The target is a LytTR family DNA-binding domain-containing protein from Burkholderiales.

Target sequence: MPAHLVIADRDQTHVVRCADIEWLEAADNYVNIHLPGRSLLMRRTLAALLKDLGPAMVRTHRGAAVALGAVVAVRARAKGDATVILRSGAEVPCSRQHRAALIQSLQS

Starting nanobody, numbered sequentially along the chain: QVQLVESGGGLVQPGGRLRLSCAASGFIFSRFVMQWYRQSPGTERELVAAILPGDISADYGDSVKGRFTISRDNAKTTVYLEMNSLKPEDTATYYCSASRLGKSYWGRGTQVTVSS

Structures and mutation effects here all come from computer predictions, not measurements.

The first variant carries Gly54Asp, in the binder's CDR2, where the glycine makes no lasting contact with the target. Predicted affinity improves, making this the best design so far. The aspartate has no stable partner either, so direct contacts don't explain the gain. Replacing a flexible glycine may help shape the loop.

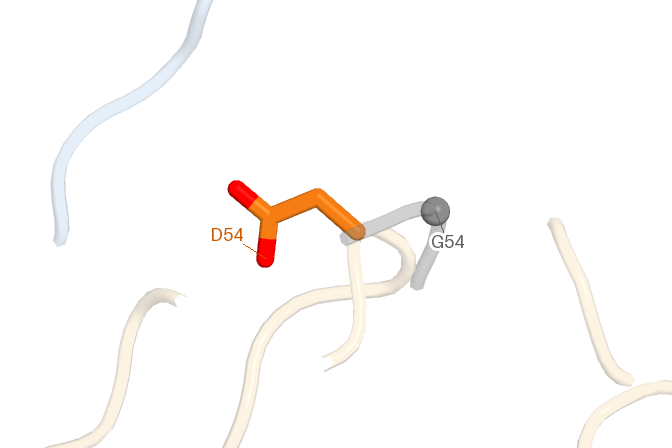
Gly54Asp, with no target residue near enough to draw; close-ups show old side chains in gray, new ones in orange and target residues in blue. Each close-up shows one of several predicted models, with close polar atoms joined by dashes; the description keeps to bonds found in a majority of the models.

Next come Arg31Leu in CDR1, Leu52Thr in CDR2 and Ser104Thr in CDR3. Arg31 has no regular partner, Leu52 rests against the target's Asn32, Ser39, Leu40 and Leu41, and Ser104 grazes its Asp28. With these in place, the binder is predicted to outbind the best design so far, and all three are kept. Thr52 retains just the two leucines, Leu31 brushes the target's Glu25, and Thr104 still grazes Asp28. The binder's Val33 also reaches Asn32. A smaller residue at 52 may allow a closer fit, but no one mutation can take the credit.

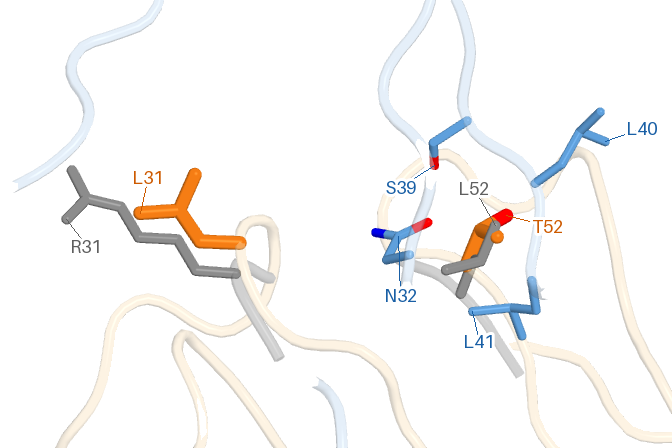
Leu52Thr and Arg31Leu, with the target's Asn32, Ser39, Leu40 and Leu41.

Asp54Ala removes a side chain that by now hydrogen-bonds to the backbone of the target's Ser39. Should it be adopted, the target is expected to be held about equally tightly, so Asp54 stays. Alanine makes no lasting contact, which suggests the bond is worth little at this stage.

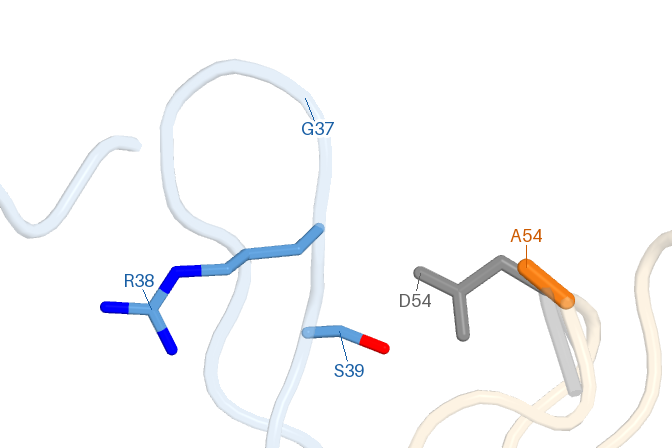
Asp54Ala, with the target's Gly37, Arg38 and Ser39.

Thr52Ser and Ile56Phe arrive together in CDR2. Thr52 lies against the target's Leu40 and Leu41, while Ile56 only skims its Gly37 and Arg38. For predicted binding, the pair is beneficial, and this becomes the best design so far. Ser52 keeps the Leu41 contact. Phe56 settles against the target's His14, Arg38 and Leu40, and its backbone hydrogen-bonds to Arg10. The binder's Ser57 gains a bond to the Leu41 backbone, while its Tyr60 loses a backbone bond to the target's Arg43. A broad ring plausibly covers this patch better than isoleucine, though the serine may contribute too.

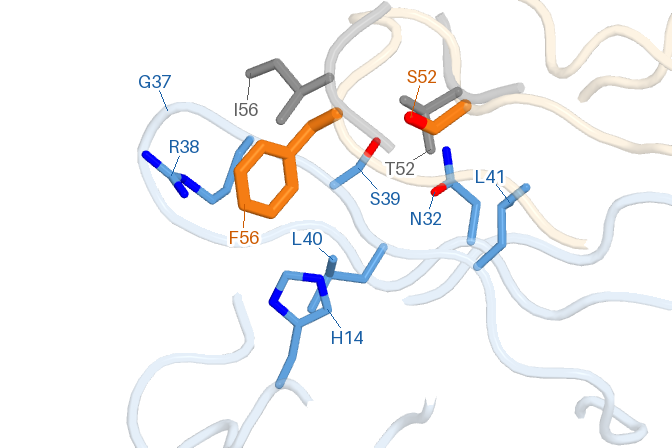
Ile56Phe and Thr52Ser, with target residues including His14, Arg38, Leu40 and Leu41.

Another variant combines Ala50Phe, Ser52Ile and Thr104His. Ala50 sits against the target's Tyr30, Ser52 touches its Leu41, and Thr104 brushes its Asp28. The binder's modelled grip loosens sharply, and the set is dropped. No reliable bound arrangement emerges, so there are no new contacts to read. Crowding at 50 and 52 is plausible, but the cause can't be isolated.

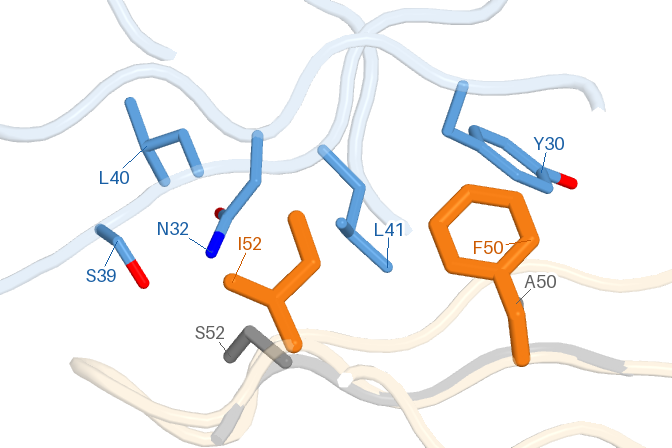
Ser52Ile and Ala50Phe, overlaid on the earlier design's pose near the target's Tyr30, Asn32 and Leu41.

Asp54Ser again replaces the side chain bonded to the target's Ser39 backbone. Predicted affinity declines, so the aspartate remains. Serine only grazes the target's Arg38 and Ser39, and the binder's Phe56 and Ala58 lose their contacts with Arg10. Gly102, in CDR3, also loses its bond to the target's Arg62. Since alanine was tolerated earlier, Asp54 may matter more in the remodelled loop, or serine may simply suit it less.

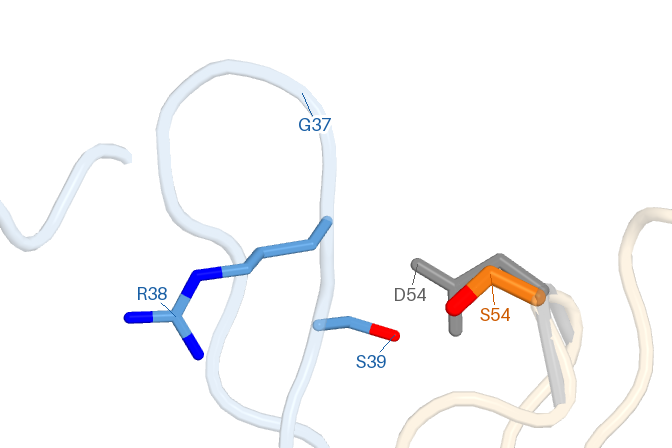
Asp54Ser, with the target's Gly37, Arg38 and Ser39.

In CDR1, Val33Asp changes a residue nestled against the target's Ala27, Asn32 and Leu41. With it in place, the binder is predicted to fall far short of the best design so far, and valine stays. The complex has no dependable predicted pose. Aspartate would probably have to shed its water on a largely nonpolar patch, with no positive partner to compensate.

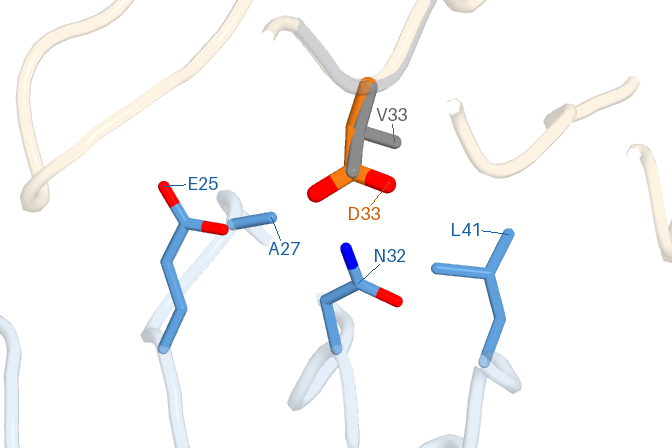
Val33Asp, overlaid on the earlier design's pose near the target's Glu25, Ala27, Asn32 and Leu41.

Phe56Pro and Gly102Glu alter two loops at once. Phe56 covers the target's His14, Arg38 and Leu40, while Gly102 uses its backbone to bond with the target's Ala26 and Arg62. Should both be adopted, the target is expected to be held much more weakly, so neither is kept. Pro56 has no stable contact. Glu102 preserves the Ala26 bond and leans on Ala26 and Arg62, but forms no salt bridge. Losing the ring is a likely cost, though the glutamate may share the blame.

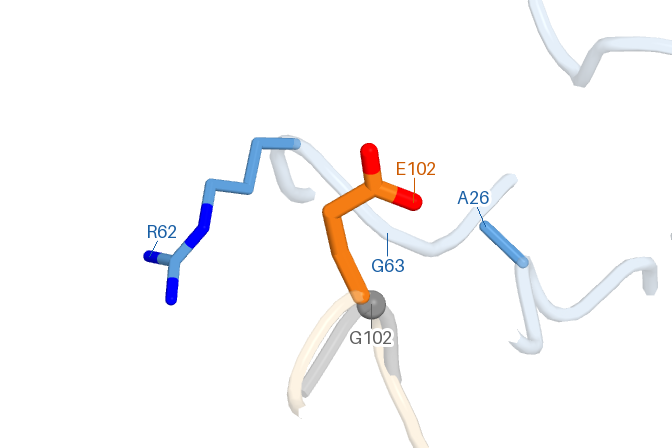
Gly102Glu, with the target's Ala26, Arg62 and Gly63.

Phe56Trp enlarges the ring lying on the target's His14, Arg38 and Leu40. As far as predicted binding goes, it is neutral, and phenylalanine is retained. Tryptophan touches the same three residues and preserves the backbone bond to the target's Arg10. The site seems to accept either aromatic, with no reward for extra size.

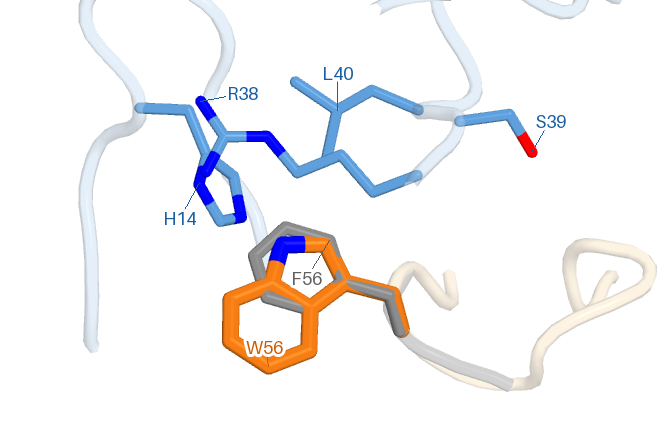
Phe56Trp, with the target's His14, Arg38, Ser39 and Leu40.

Ser52Pro changes the small CDR2 residue beside the target's Leu41. The modelled grip loosens, so serine stays. Proline still touches Leu41, and the binder's Asp54 even adds contacts with the target's Arg38 and Ser39. But Phe56 loses the target's Arg10 and His14, and Ser57 loses Leu40. Proline's constrained backbone probably reshapes the loop at its neighbors' expense.

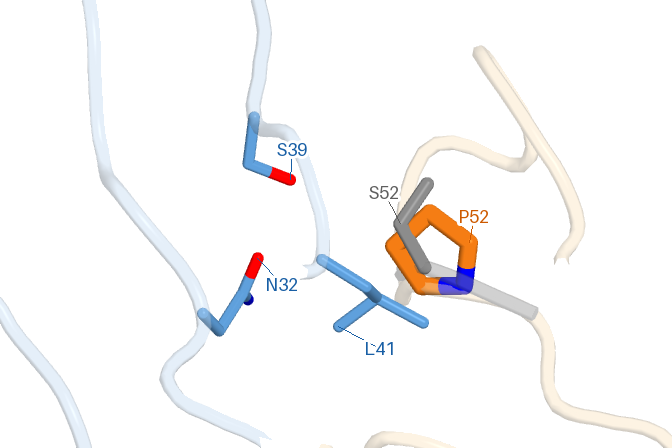
Ser52Pro, with the target's Asn32, Ser39 and Leu41.

Asp54Gly and Phe56Ile restore two starting residues, alongside Ala58Pro. Asp54 bonds to the target's Ser39, and Phe56 covers the patch around its His14. Ala58 rests on the target's Arg10 and makes a backbone hydrogen bond to Asp9. Predicted affinity falls below the best design so far, and all three are discarded. Gly54 and Pro58 make only glancing contacts, Ile56 makes no lasting one, and the binder's Ser57 loses its bond to Leu41. New hydrogen bonds elsewhere apparently can't offset these combined losses.

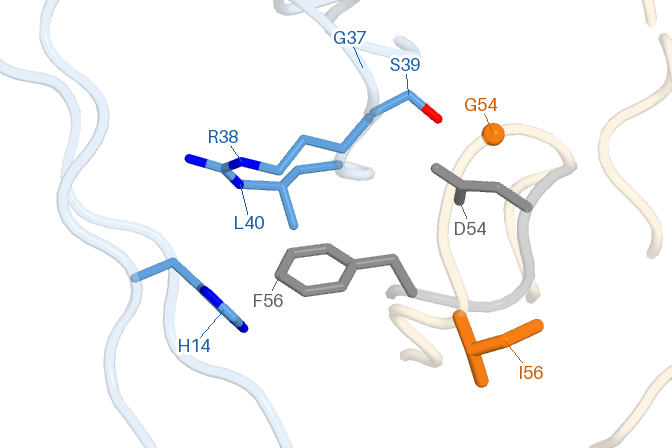
Phe56Ile and Asp54Gly, with target residues including His14, Arg38, Ser39 and Leu40.

Ala50Pro replaces the CDR2 alanine that meets the target's Tyr30. With proline in place, the binder is predicted to underperform the best design so far, and alanine stays. Pro50 touches both Tyr30 and Leu41 on the target. Further along the loop, however, Phe56 trades the target's Arg10 and Arg38 for Leu41, and Ser57 slips off Leu40. A local gain seems to come at the price of displacing CDR2.

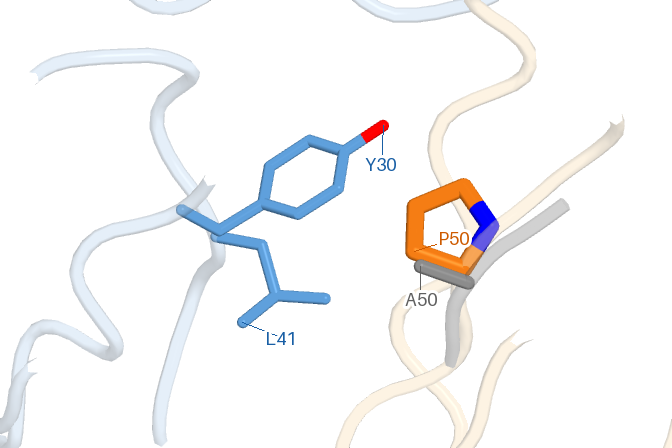
Ala50Pro, with the target's Tyr30 and Leu41.

In CDR3, Ser99Tyr swaps out a small residue lying against the target's Ala27. Should it be adopted, the target is expected to be held more weakly, so it is set aside. Tyrosine reaches both Ala27 and Asp28, but the binder's Leu101 and Gly102 lose their backbone pairing with the target's Ala26, and Gly102 lets go of Arg62. The ring probably props CDR3 away from the strand it pairs with.

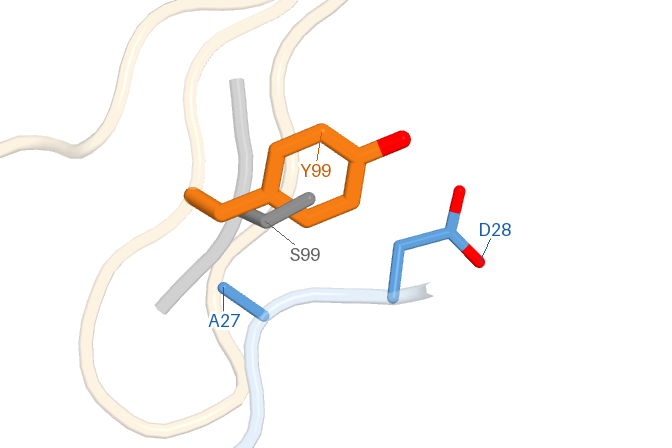
Ser99Tyr, with the target's Ala27 and Asp28.

Phe56Asp puts a negative charge where the ring meets the target's His14, Arg38 and Leu40. For predicted binding this is strongly detrimental, and Phe56 remains. No trustworthy pose is found. Although nearby arginines might seem to invite an acid, this result and the tolerance of tryptophan suggest that the patch needs broad packing.

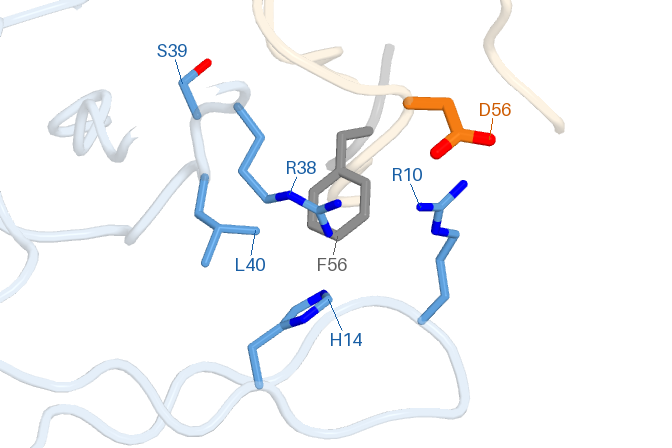
Phe56Asp, overlaid on the earlier design's pose near the target's Arg10, His14, Arg38 and Leu40.

Ala50Trp returns to the position facing the target's Tyr30. The modelled grip is greatly loosened, and the mutation is not carried forward. Tryptophan contacts Tyr30 and Leu41, but the binder's Asp59 loses both its hydrogen bond and its packing with Tyr30, and Phe56 loses its bond to the target's Arg10. Together with the proline and phenylalanine variants, this suggests little room beyond alanine's methyl group.

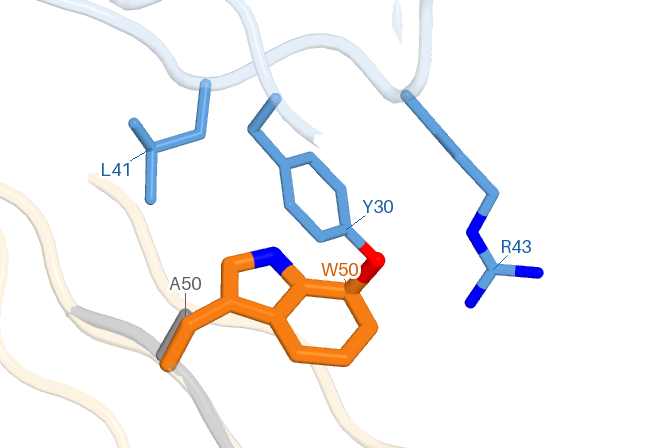
Ala50Trp, with the target's Tyr30, Leu41 and Arg43.

Asp54Tyr, Phe56Gly and Gly102Tyr come as a set. They replace the binder's link to the target's Ser39, its ring on the His14 patch, and the glycine bonded to Ala26 and Arg62. Predicted affinity drops steeply, and none is kept. Tyr54 lies against the target's His34 and Ser39, and Tyr102 against its Ala26, Arg62 and Gly63. Gly56 has no lasting contact, however, and the binder's Ser57 and Ala58 lose their hydrogen bonds. Rings elsewhere apparently don't replace the one at 56, and may do harm of their own.

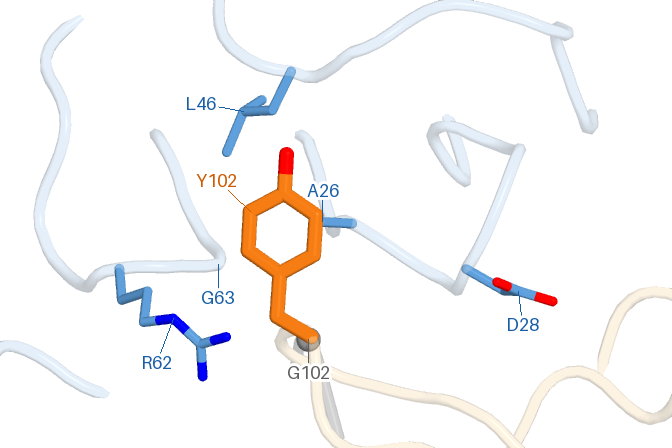
Gly102Tyr, with target residues including Ala26, Arg62 and Gly63.

Ser52Asp brings a charge to the position touching the target's Leu41. With it in place, the binder is predicted to bind far more weakly than the best design so far, which keeps its serine. The prediction settles on no convincing pose. Leucine, threonine and serine all allowed a bound complex, so burying a charge beside Leu41 is the likely problem.

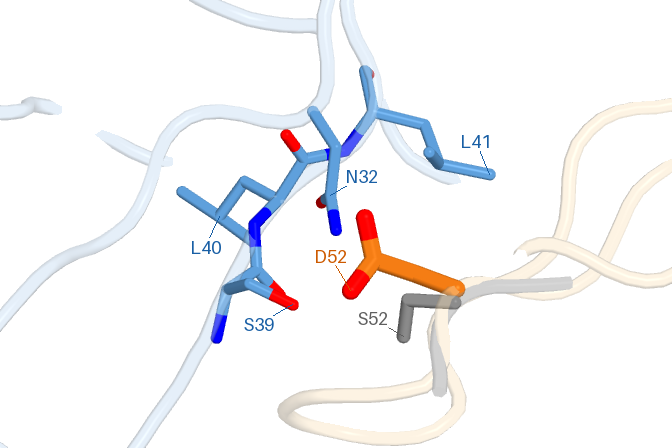
Ser52Asp, overlaid on the earlier design's pose near the target's Asn32, Ser39, Leu40 and Leu41.

Val33Asn, Phe56Glu and Arg100Leu touch all three CDRs. Val33 contacts the target's Ala27, Asn32 and Leu41, Phe56 covers the His14 patch, and Arg100 forms a salt bridge with the target's Glu25. Should they be adopted, the target is expected to be held far more weakly, so they are dropped. No reliable pose emerges. Two nonpolar contacts turn polar and a charge pair is removed, and any of these changes could be responsible.

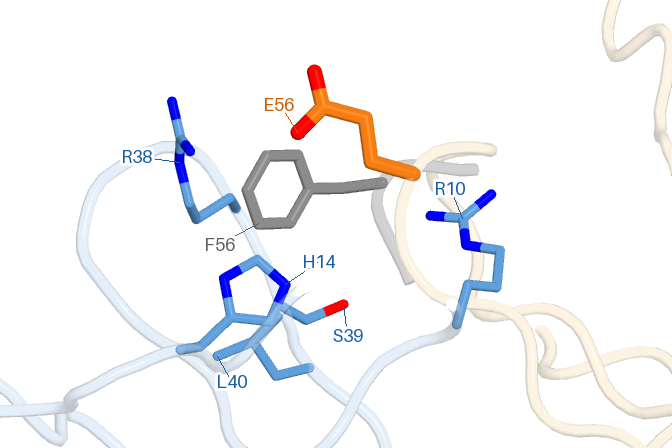
Phe56Glu, overlaid on the earlier design's pose near the target's Arg10, His14, Arg38 and Leu40.

The overall best design carries Arg31Leu, Leu52Ser, Gly54Asp, Ile56Phe and Ser104Thr. It has a confidently modelled interface and is predicted to bind far better than the starting nanobody.

Final sequence: QVQLVESGGGLVQPGGRLRLSCAASGFIFSLFVMQWYRQSPGTERELVAAISPDDFSADYGDSVKGRFTISRDNAKTTVYLEMNSLKPEDTATYYCSASRLGKTYWGRGTQVTVSS

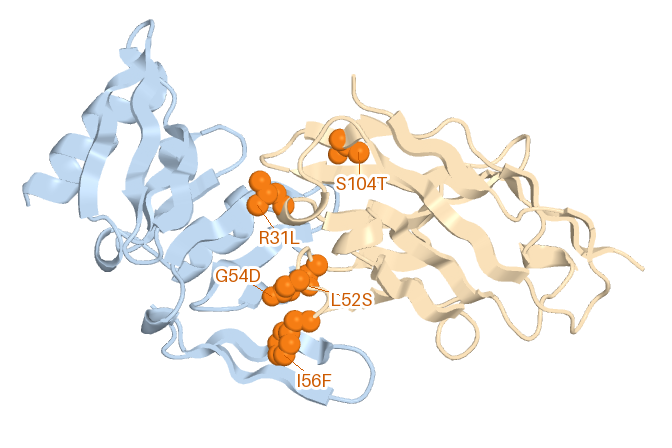
The final complex, with the target in pale blue, the binder in pale orange and side chains that differ from the start as orange spheres.

The predictions favor a binder whose CDR2 lies closely along the target's Ser39 to Leu41. That means an aromatic at 56, phenylalanine or tryptophan, covering the target's His14, Arg38 and Leu40. It also means alanine at 50 against Tyr30, and a small, uncharged residue such as serine at 52 against Leu41. Aspartate is favored at 54, although alanine matched it in an earlier design. The binder's Ser57, Ala58 and Asp59 add hydrogen bonds to the target's Leu41, Asp9 and Tyr30.

Elsewhere, the predictions favor nonpolar valine at 33 and a small residue at 99, which seems to let Leu101 and Gly102 pair backbones with the target's Ala26. Arg100's salt bridge to the target's Glu25 and framework Tyr37's bonds to its Asp28 and Asn29 are also part of the interface, though neither is tested alone. The predictions argue against aspartate at 33, 52 or 56, bulk at 50 or 99, and proline at 50 or 52. Here, an extra contact tends to be a poor bargain when it costs neighboring residues theirs.